Nanobody design against a bacterial benzil reductase

The binder covered a largely helical, highly charged surface of a bacterial benzil reductase ((S)-benzoin forming). It was a nanobody of 122 residues, numbered here sequentially rather than by an antibody scheme. All structures and outcomes came from computational prediction, and real binding may differ.

Target sequence: MKYFIVTGASKGLGEATVRQLLKKGHHLICIARNENETLKEEARLAGAEITMLQEDLSKSERVTGIVQYVLAKIEEENRMEEIYFINNAGMVDPIKPAGSADGVLMTKAVHLNLLTPMLFTNEFIRLTEAWDCKKMIVNISSGAANNPMYGWNTYCSTKAGLDMFTKSVGLEQKEASHPTTILAFSPGVMDTDMQGVIRASDKEDFSAVNKFQHYYQSGELRSPGFVAEKMLDLILTKDVDNGRIYDIKEFI

Starting nanobody: QVQLQESGGGLVQAGGSLRLSCAASGNIYAALVGGWYRQAPGKERELVAGIDQFDESNYADSVKGRFTISRDNAKNTVYLQMNSLKPEDTAVYYCAVSILSPDIDGSSELYWGQGTQVTVSS

Folding the sequences together gives this model.
Amino acid sequence: MKYFIVTGASKGLGEATVRQLLKKGHHLICIARNENETLKEEARLAGAEITMLQEDLSKSERVTGIVQYVLAKIEEENRMEEIYFINNAGMVDPIKPAGSADGVLMTKAVHLNLLTPMLFTNEFIRLTEAWDCKKMIVNISSGAANNPMYGWNTYCSTKAGLDMFTKSVGLEQKEASHPTTILAFSPGVMDTDMQGVIRASDKEDFSAVNKFQHYYQSGELRSPGFVAEKMLDLILTKDVDNGRIYDIKEFI
Amino acid sequence: QVQLQESGGGLVQAGGSLRLSCAASGNIYAALVGGWYRQAPGKERELVAGIDQFDESNYADSVKGRFTISRDNAKNTVYLQMNSLKPEDTAVYYCAVSILSPDIDGSSELYWGQGTQVTVSS
């Protein structure tokens, strides 16, 4: 049995990733605020196993309990060959220049985009230290980690932090007896609800808004299915470097 | 827009064979997963056979060895070959196909056929 834990699994890249993993011998553990009834039925047709957990991952106090529950269930089944943890949940709000952002939204963004993946990773490694199977953590990052944009000070900071965390954990795991492979993947510009939020921004808050409106109008957005295909080809079929930050552009 | 067209049902004697077809048409990038459900009178709908995007199949225990699911990706068509039919196979058969289309933001959707009656006489 191959286990795939996917956050933000109900829509966008998370949904597309889960959908492409639906096959016999796979168990998808989807963590999202909303259930996805289409994925449940698709899993049935594919002969895949699926578990759906409704959680708000901006509430970082719940993270340890979620990981403990999931890993205890996997361990009880005693069927694990490989385990993948895909930290995909994220948000772009607030989109404001410094001094104009809502502090509650900034806190939520730091929790969802950075703290929760860090806590998942920390607890996953702690609880699976003795497990002698293939273990992988994939952090969904962004080009924003390295390219500042007006109005994205929170978002850029969370993704830069996630990239540095990934590199640091990757270095540490090279010394482990039963290492977890950790990587980041930057998916590029996709046609998702997140892009809808970006395009709805005022120019005063996000000076690049016209650029992202142009991506939508011209049909230059990548589909989540295309991005998921490239990411899954990397993580399932290639030798990956522990702690490396990958970008979709490397596979186009 | 995507449309499903089912065919191949009807009346057959016990021990006979039928082949159901479910053809998808319209603006389709790919058909991902597919399968067949059935519902007999007074019973709940049950999965009969499924096929994943890698052409690997799975079956309900009641039809293993008698039914074969297959797919023609060039025609966007899913087939159910039903051999050694029994009176208990009498039901309305529904195809279901997950389809990736350019009309929907790059996501797939699950489509259902209208249902095809299969009647197996003793």

At the start, binder V33, Y37 and A96 surrounded target L45, while binder Y37 and S98 hydrogen-bonded to target E41 and E42, respectively. The binder's CDR2 loop reached target Q20, K23 and A46. Each mutant was made from the working design, the best one up to that point, and compared with it. Every change named is in the binder.

Mutant 1. D52K and F54I altered CDR2, where D52 had rested against target A46 and F54 had grazed target Q20. The variant was predicted to bind far worse and was dropped. No reliable pose emerged. A lysine near target K23 and K24 may have been repelled, but the two changes were not separated.

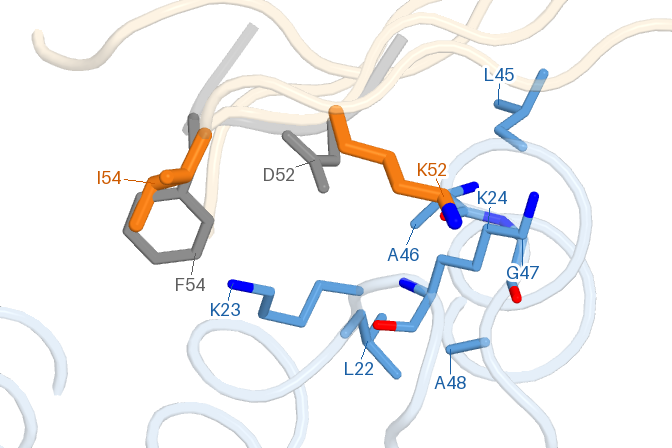
D52K and F54I near target K23, K24 and A46, with old side chains gray, new ones orange and target residues blue. The close-ups each come from a single predicted structure, whose polar contacts are dashed; a bond that most other predictions lack is treated as absent in the text.

Mutant 2. S108A removed a CDR3 hydroxyl that had hydrogen-bonded to target R19 and E42. Predicted affinity went up sharply, and this became the working design. A108 still lay against R19. Binder D105 gained contact with target D191, while binder Q53 lost its bond to the target Q20 backbone. These contacts did not readily explain the gain, though burying a hydroxyl may have cost more than its bonds repaid.

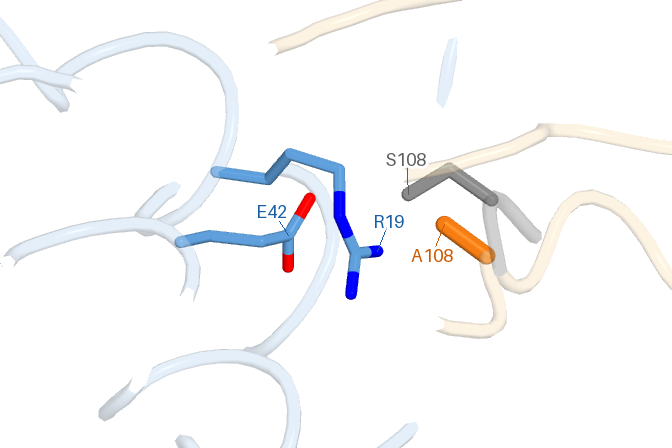
S108A with target R19 and E42.

Mutant 3. V33W enlarged a CDR1 residue that had touched target E42 and L45, and D105H replaced a CDR3 acid close to target D191 and D193. The pair left the nanobody a much weaker predicted binder and was discarded. The complex could not be modelled with confidence. Tryptophan may have been too bulky, outweighing any relief of charge repulsion at position 105.

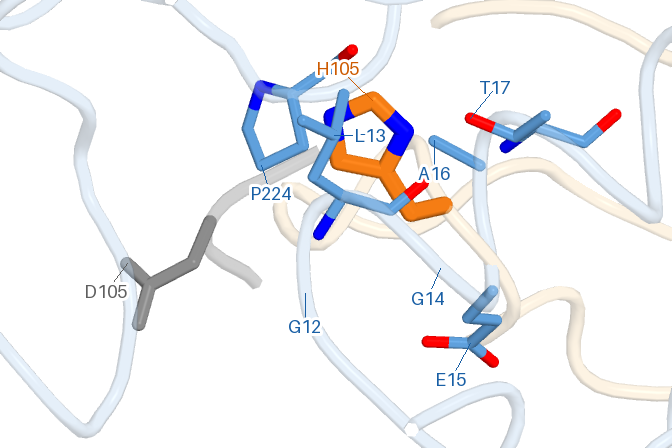
D105H with target E15 and neighboring residues G14, A16 and P224.

Mutant 4. G50L and Q53W added bulk to CDR2, where G50 had only brushed target L45 and Q53 had by then been hydrogen-bonding to the target R19 backbone. Relative to the working design, modelled binding deteriorated greatly, so neither was kept. The binder's placement became uncertain. Crowding was a plausible cause at either position.

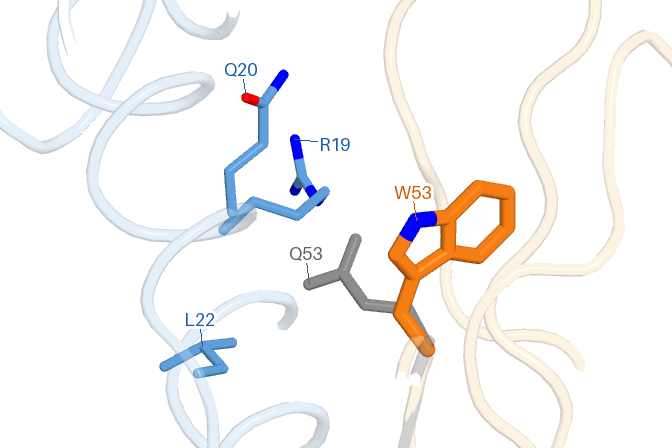
Q53W with target R19, Q20 and L22.

Mutant 5. L110V shortened a CDR3 side chain that had leaned on target E41. The predicted interaction suffered, and leucine stayed. V110 still reached E41, but binder D105 lost its contact with target D191. The shorter, β-branched valine may have covered the glutamate's carbon stem less well or shifted the loop.

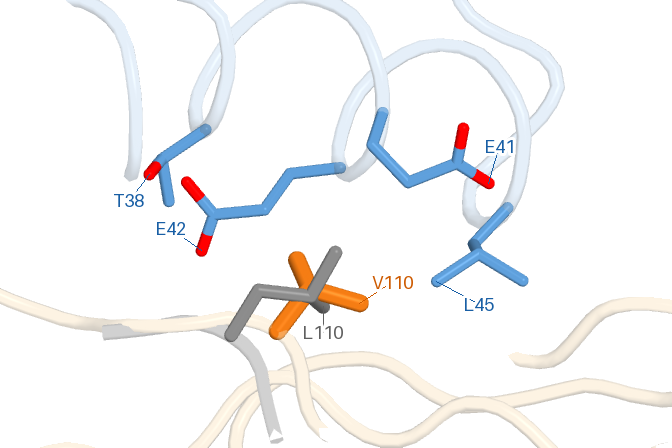
L110V with target T38, E41, E42 and L45.

Mutant 6. Q53Y and F54W replaced the CDR2 glutamine bonded to the target R19 backbone and the phenylalanine then lying against target K23. Computed binding was tighter, and both entered the working design. Y53 lay against target R19, Q20 and E229 and hydrogen-bonded to the latter two. W54 also touched Q20 and E229 and bonded to the Q20 backbone.

Elsewhere, binder L47 met target L45, binder E56 regained a salt bridge with target K23, and binder N58 bonded to the target A46 backbone, while binder A108 eased away from R19. Rings carrying hydrogen-bond donors probably suited this polar patch because they could both cover and bond to it. Neither change could be credited alone.

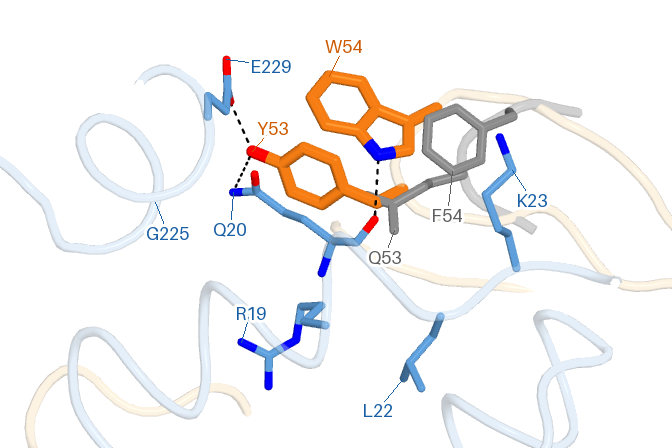
Q53Y and F54W with target R19, Q20, K23 and E229.

Mutant 7. D52Q replaced the aspartate against target A46, and W54Y the tryptophan at target Q20 and E229. This variant was expected to bind much worse and was set aside. With no dependable pose, the cause was unclear. Glutamine may have been too long, or tyrosine unable to reproduce the indole's backbone bond.

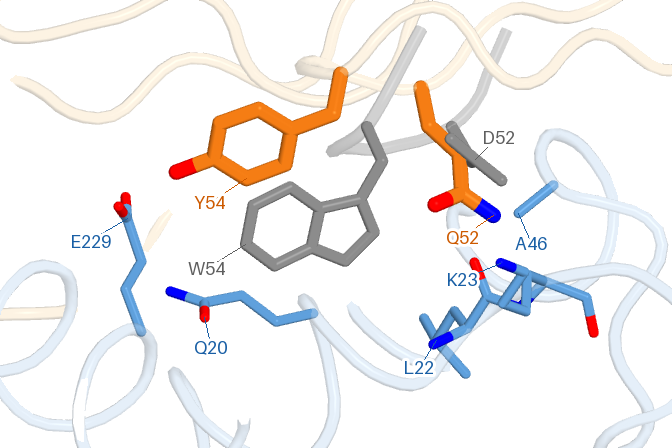
D52Q and W54Y with target Q20, K23, A46 and E229.

Mutant 8. S98R and E109R put arginines into CDR3, where S98 had hydrogen-bonded to target E42 and E109 had skimmed target T38. Predicted affinity fell steeply, and the working design stood. No convincing arrangement was found. Positive charge might seem to suit this acidic helix, but arginine may not have fitted where serine did.

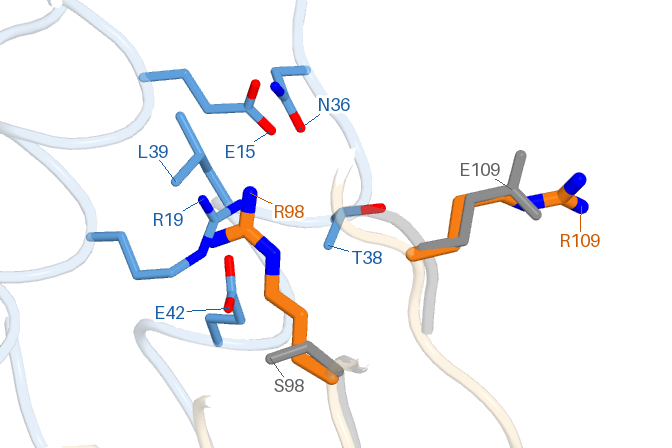
S98R and E109R with target E15, R19, T38 and E42.

Mutant 9. S107T and A108L enlarged adjacent CDR3 residues. S107 had hydrogen-bonded to target E15, and A108 had lightly touched target E15, R19 and T38. The changes made for a far weaker predicted binder and were not retained. The pose was unreliable. Leucine may have overfilled the space that alanine occupied, although threonine's share was unknown.

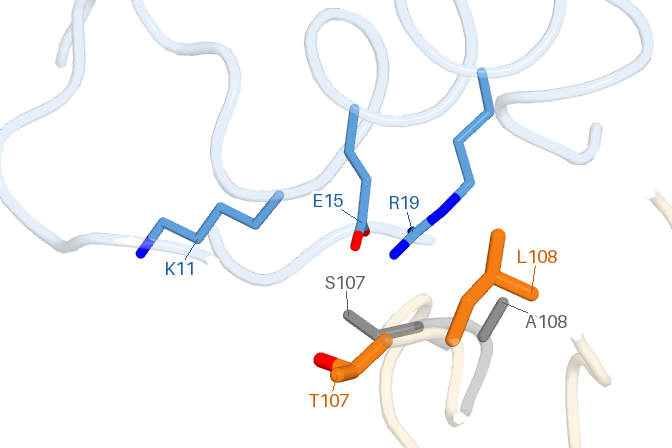
S107T and A108L with target K11, E15 and R19.

Mutant 10. D52F and L110H placed rings where the binder had contacted target A46 and E41, respectively. Modelled binding deteriorated severely, and both were dropped. No trustworthy complex resulted. This was another unfavorable replacement of D52, again with a partner, and mutant 5 had already shown position 110 to be sensitive.

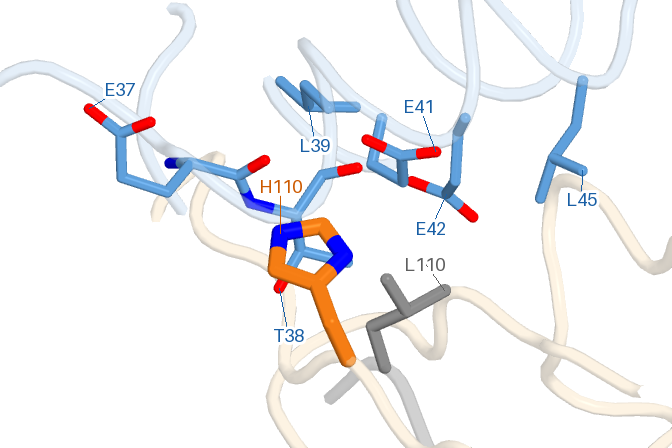
L110H with target T38, E41, E42 and L45.

Mutant 11. G34N in CDR1 and G50Y in CDR2 gave side chains to glycines that had just reached target L45. The computed interaction suffered badly, so the glycines remained. The binder had no well-defined position. Their slight contact may have meant that the glycines were leaving room for L45, rather than offering a gap to fill.

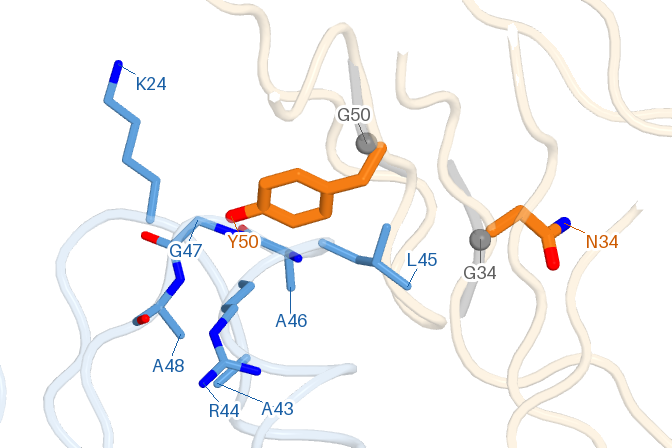
G34N and G50Y with target R44, L45 and A46.

Mutant 12. V33I extended the valine against target E42 and L45, and G50D put an acid at the glycine bordering L45. Computed binding was far weaker, and the pair was rejected. No confident model of the complex emerged. Isoleucine was a conservative change, so a charge beside the hydrophobic L45 seemed the likelier problem.

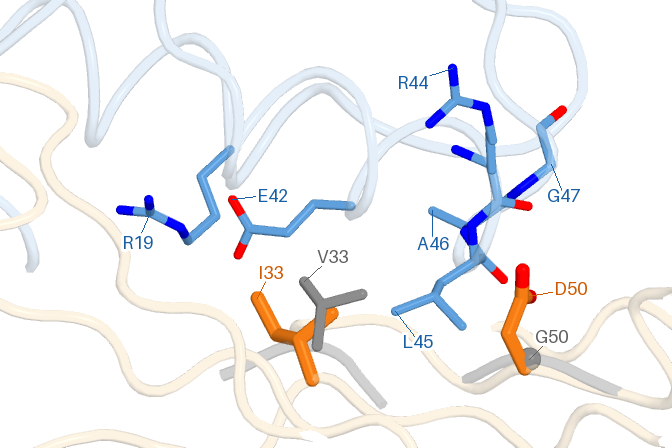
V33I and G50D with target R19, E42, L45 and A46.

Mutant 13. S98K alone replaced the serine hydrogen-bonded to target E42. The variant was predicted to bind far worse, and serine was kept. Although no reliable pose was available, this single change showed that position 98 could account for a large loss by itself. As with arginine, a long side chain probably lacked room, despite its complementary charge.

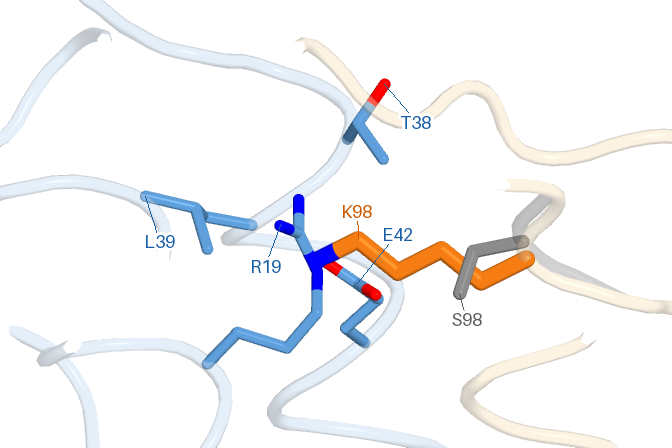
S98K with target R19, T38 and E42.

Mutant 14. G34L put leucine at the CDR1 glycine that had grazed target L45. Predicted affinity went down, and the change was not adopted. L34 still made only marginal contact with L45. The added bulk therefore bought no real packing and may have strained the binder locally.

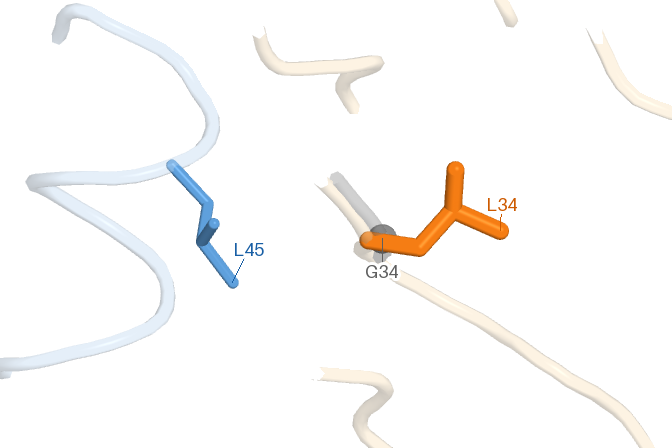
G34L with target L45.

Mutant 15. V33I, at the residue touching target E42 and L45, was paired with D55S, at a CDR2 position without steady target contact. Together they left the nanobody a stronger predicted binder and became part of the working design. I33 kept the valine's contacts and also reached target R19 and L22, while S55 stayed clear of the target. Better filling by isoleucine was the likely reason, though removing the aspartate's charge could have helped. The result also pointed to G50D as the trouble in mutant 12.

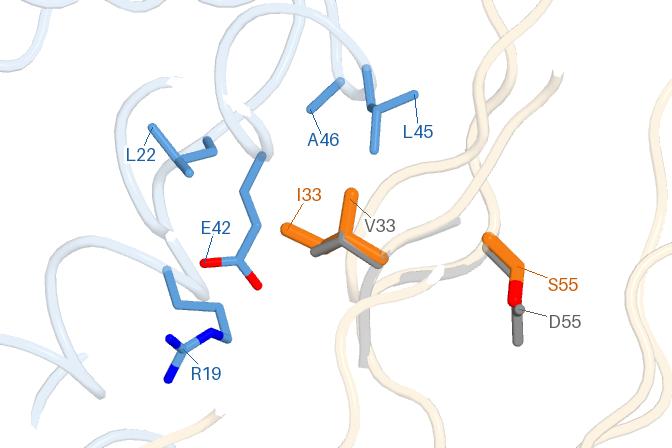
V33I and D55S with target R19, L22, E42 and L45.

Mutant 16. S107R replaced the CDR3 serine hydrogen-bonded to target E15. Relative to the working design, modelled binding persisted about unchanged, and serine stayed. R107 lay against target K11 instead of bonding to E15, and the backbone of binder A108 gained a hydrogen bond to target T38. The gains and losses apparently balanced.

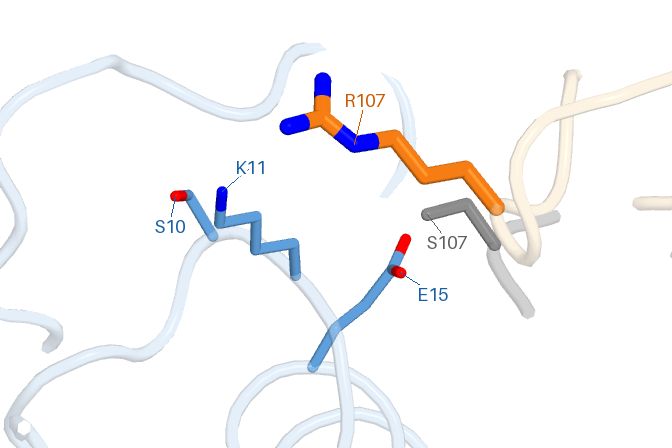
S107R with target S10, K11 and E15.

Mutant 17. I33Y replaced the isoleucine nestled among target R19, L22, E42 and L45, and S98R the serine bonded to E42. The predicted interaction suffered heavily, and neither was carried forward. No credible pose remained. Given the earlier results at position 98, arginine could have explained the loss, leaving tyrosine's effect unresolved.

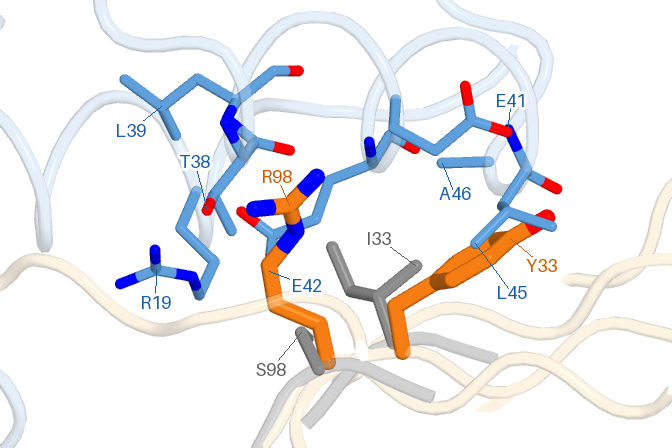
I33Y and S98R with target R19, E42, L45 and A46.

The best design overall was mutant 15, which carried V33I, Q53Y, F54W, D55S and S108A. It had a confidently modelled interface and was predicted to bind far better than the starting nanobody.

Final nanobody: QVQLQESGGGLVQAGGSLRLSCAASGNIYAALIGGWYRQAPGKERELVAGIDYWSESNYADSVKGRFTISRDNAKNTVYLQMNSLKPEDTAVYYCAVSILSPDIDGSAELYWGQGTQVTVSS

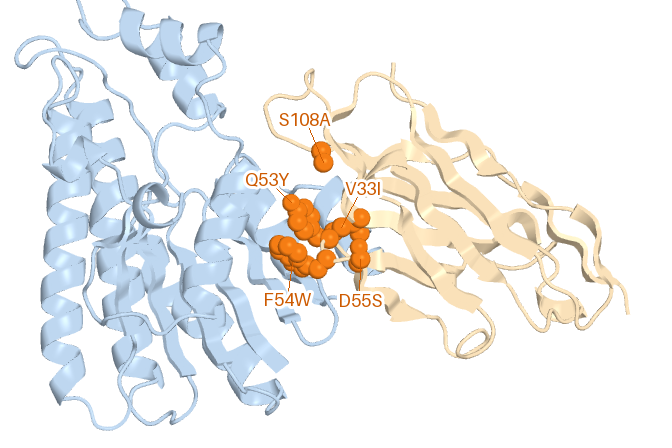
The whole final complex, with the target pale blue, the binder pale orange and side chains that differ from the start as orange spheres.

The predictions favored a close hydrophobic fit around target L45, provided by binder I33, Y37, L47 and A96, with glycines left at 34 and 50. On the adjoining acids, they favored a small hydrogen-bonding serine at binder 98 for target E42, and leucine at binder 110 alongside Y37 for target E41. Alanine was preferred to serine at binder 108. At target Q20 and E229, they favored aromatic donors, the binder's Y53 and W54 together. Binder E56 paired with target K23 and binder N58 bonded to the target backbone, though neither was varied.

The predictions argued against long basic residues at binder 98, valine at 110 and leucine at 34. Replacing binder D52 or G50, or putting aromatics at 33 or leucine at 108, also fared poorly, but only in paired changes. Overall, the modelled surface rewarded modest gains in fit at its center and polar aromatic rings at its edge more than added positive charge.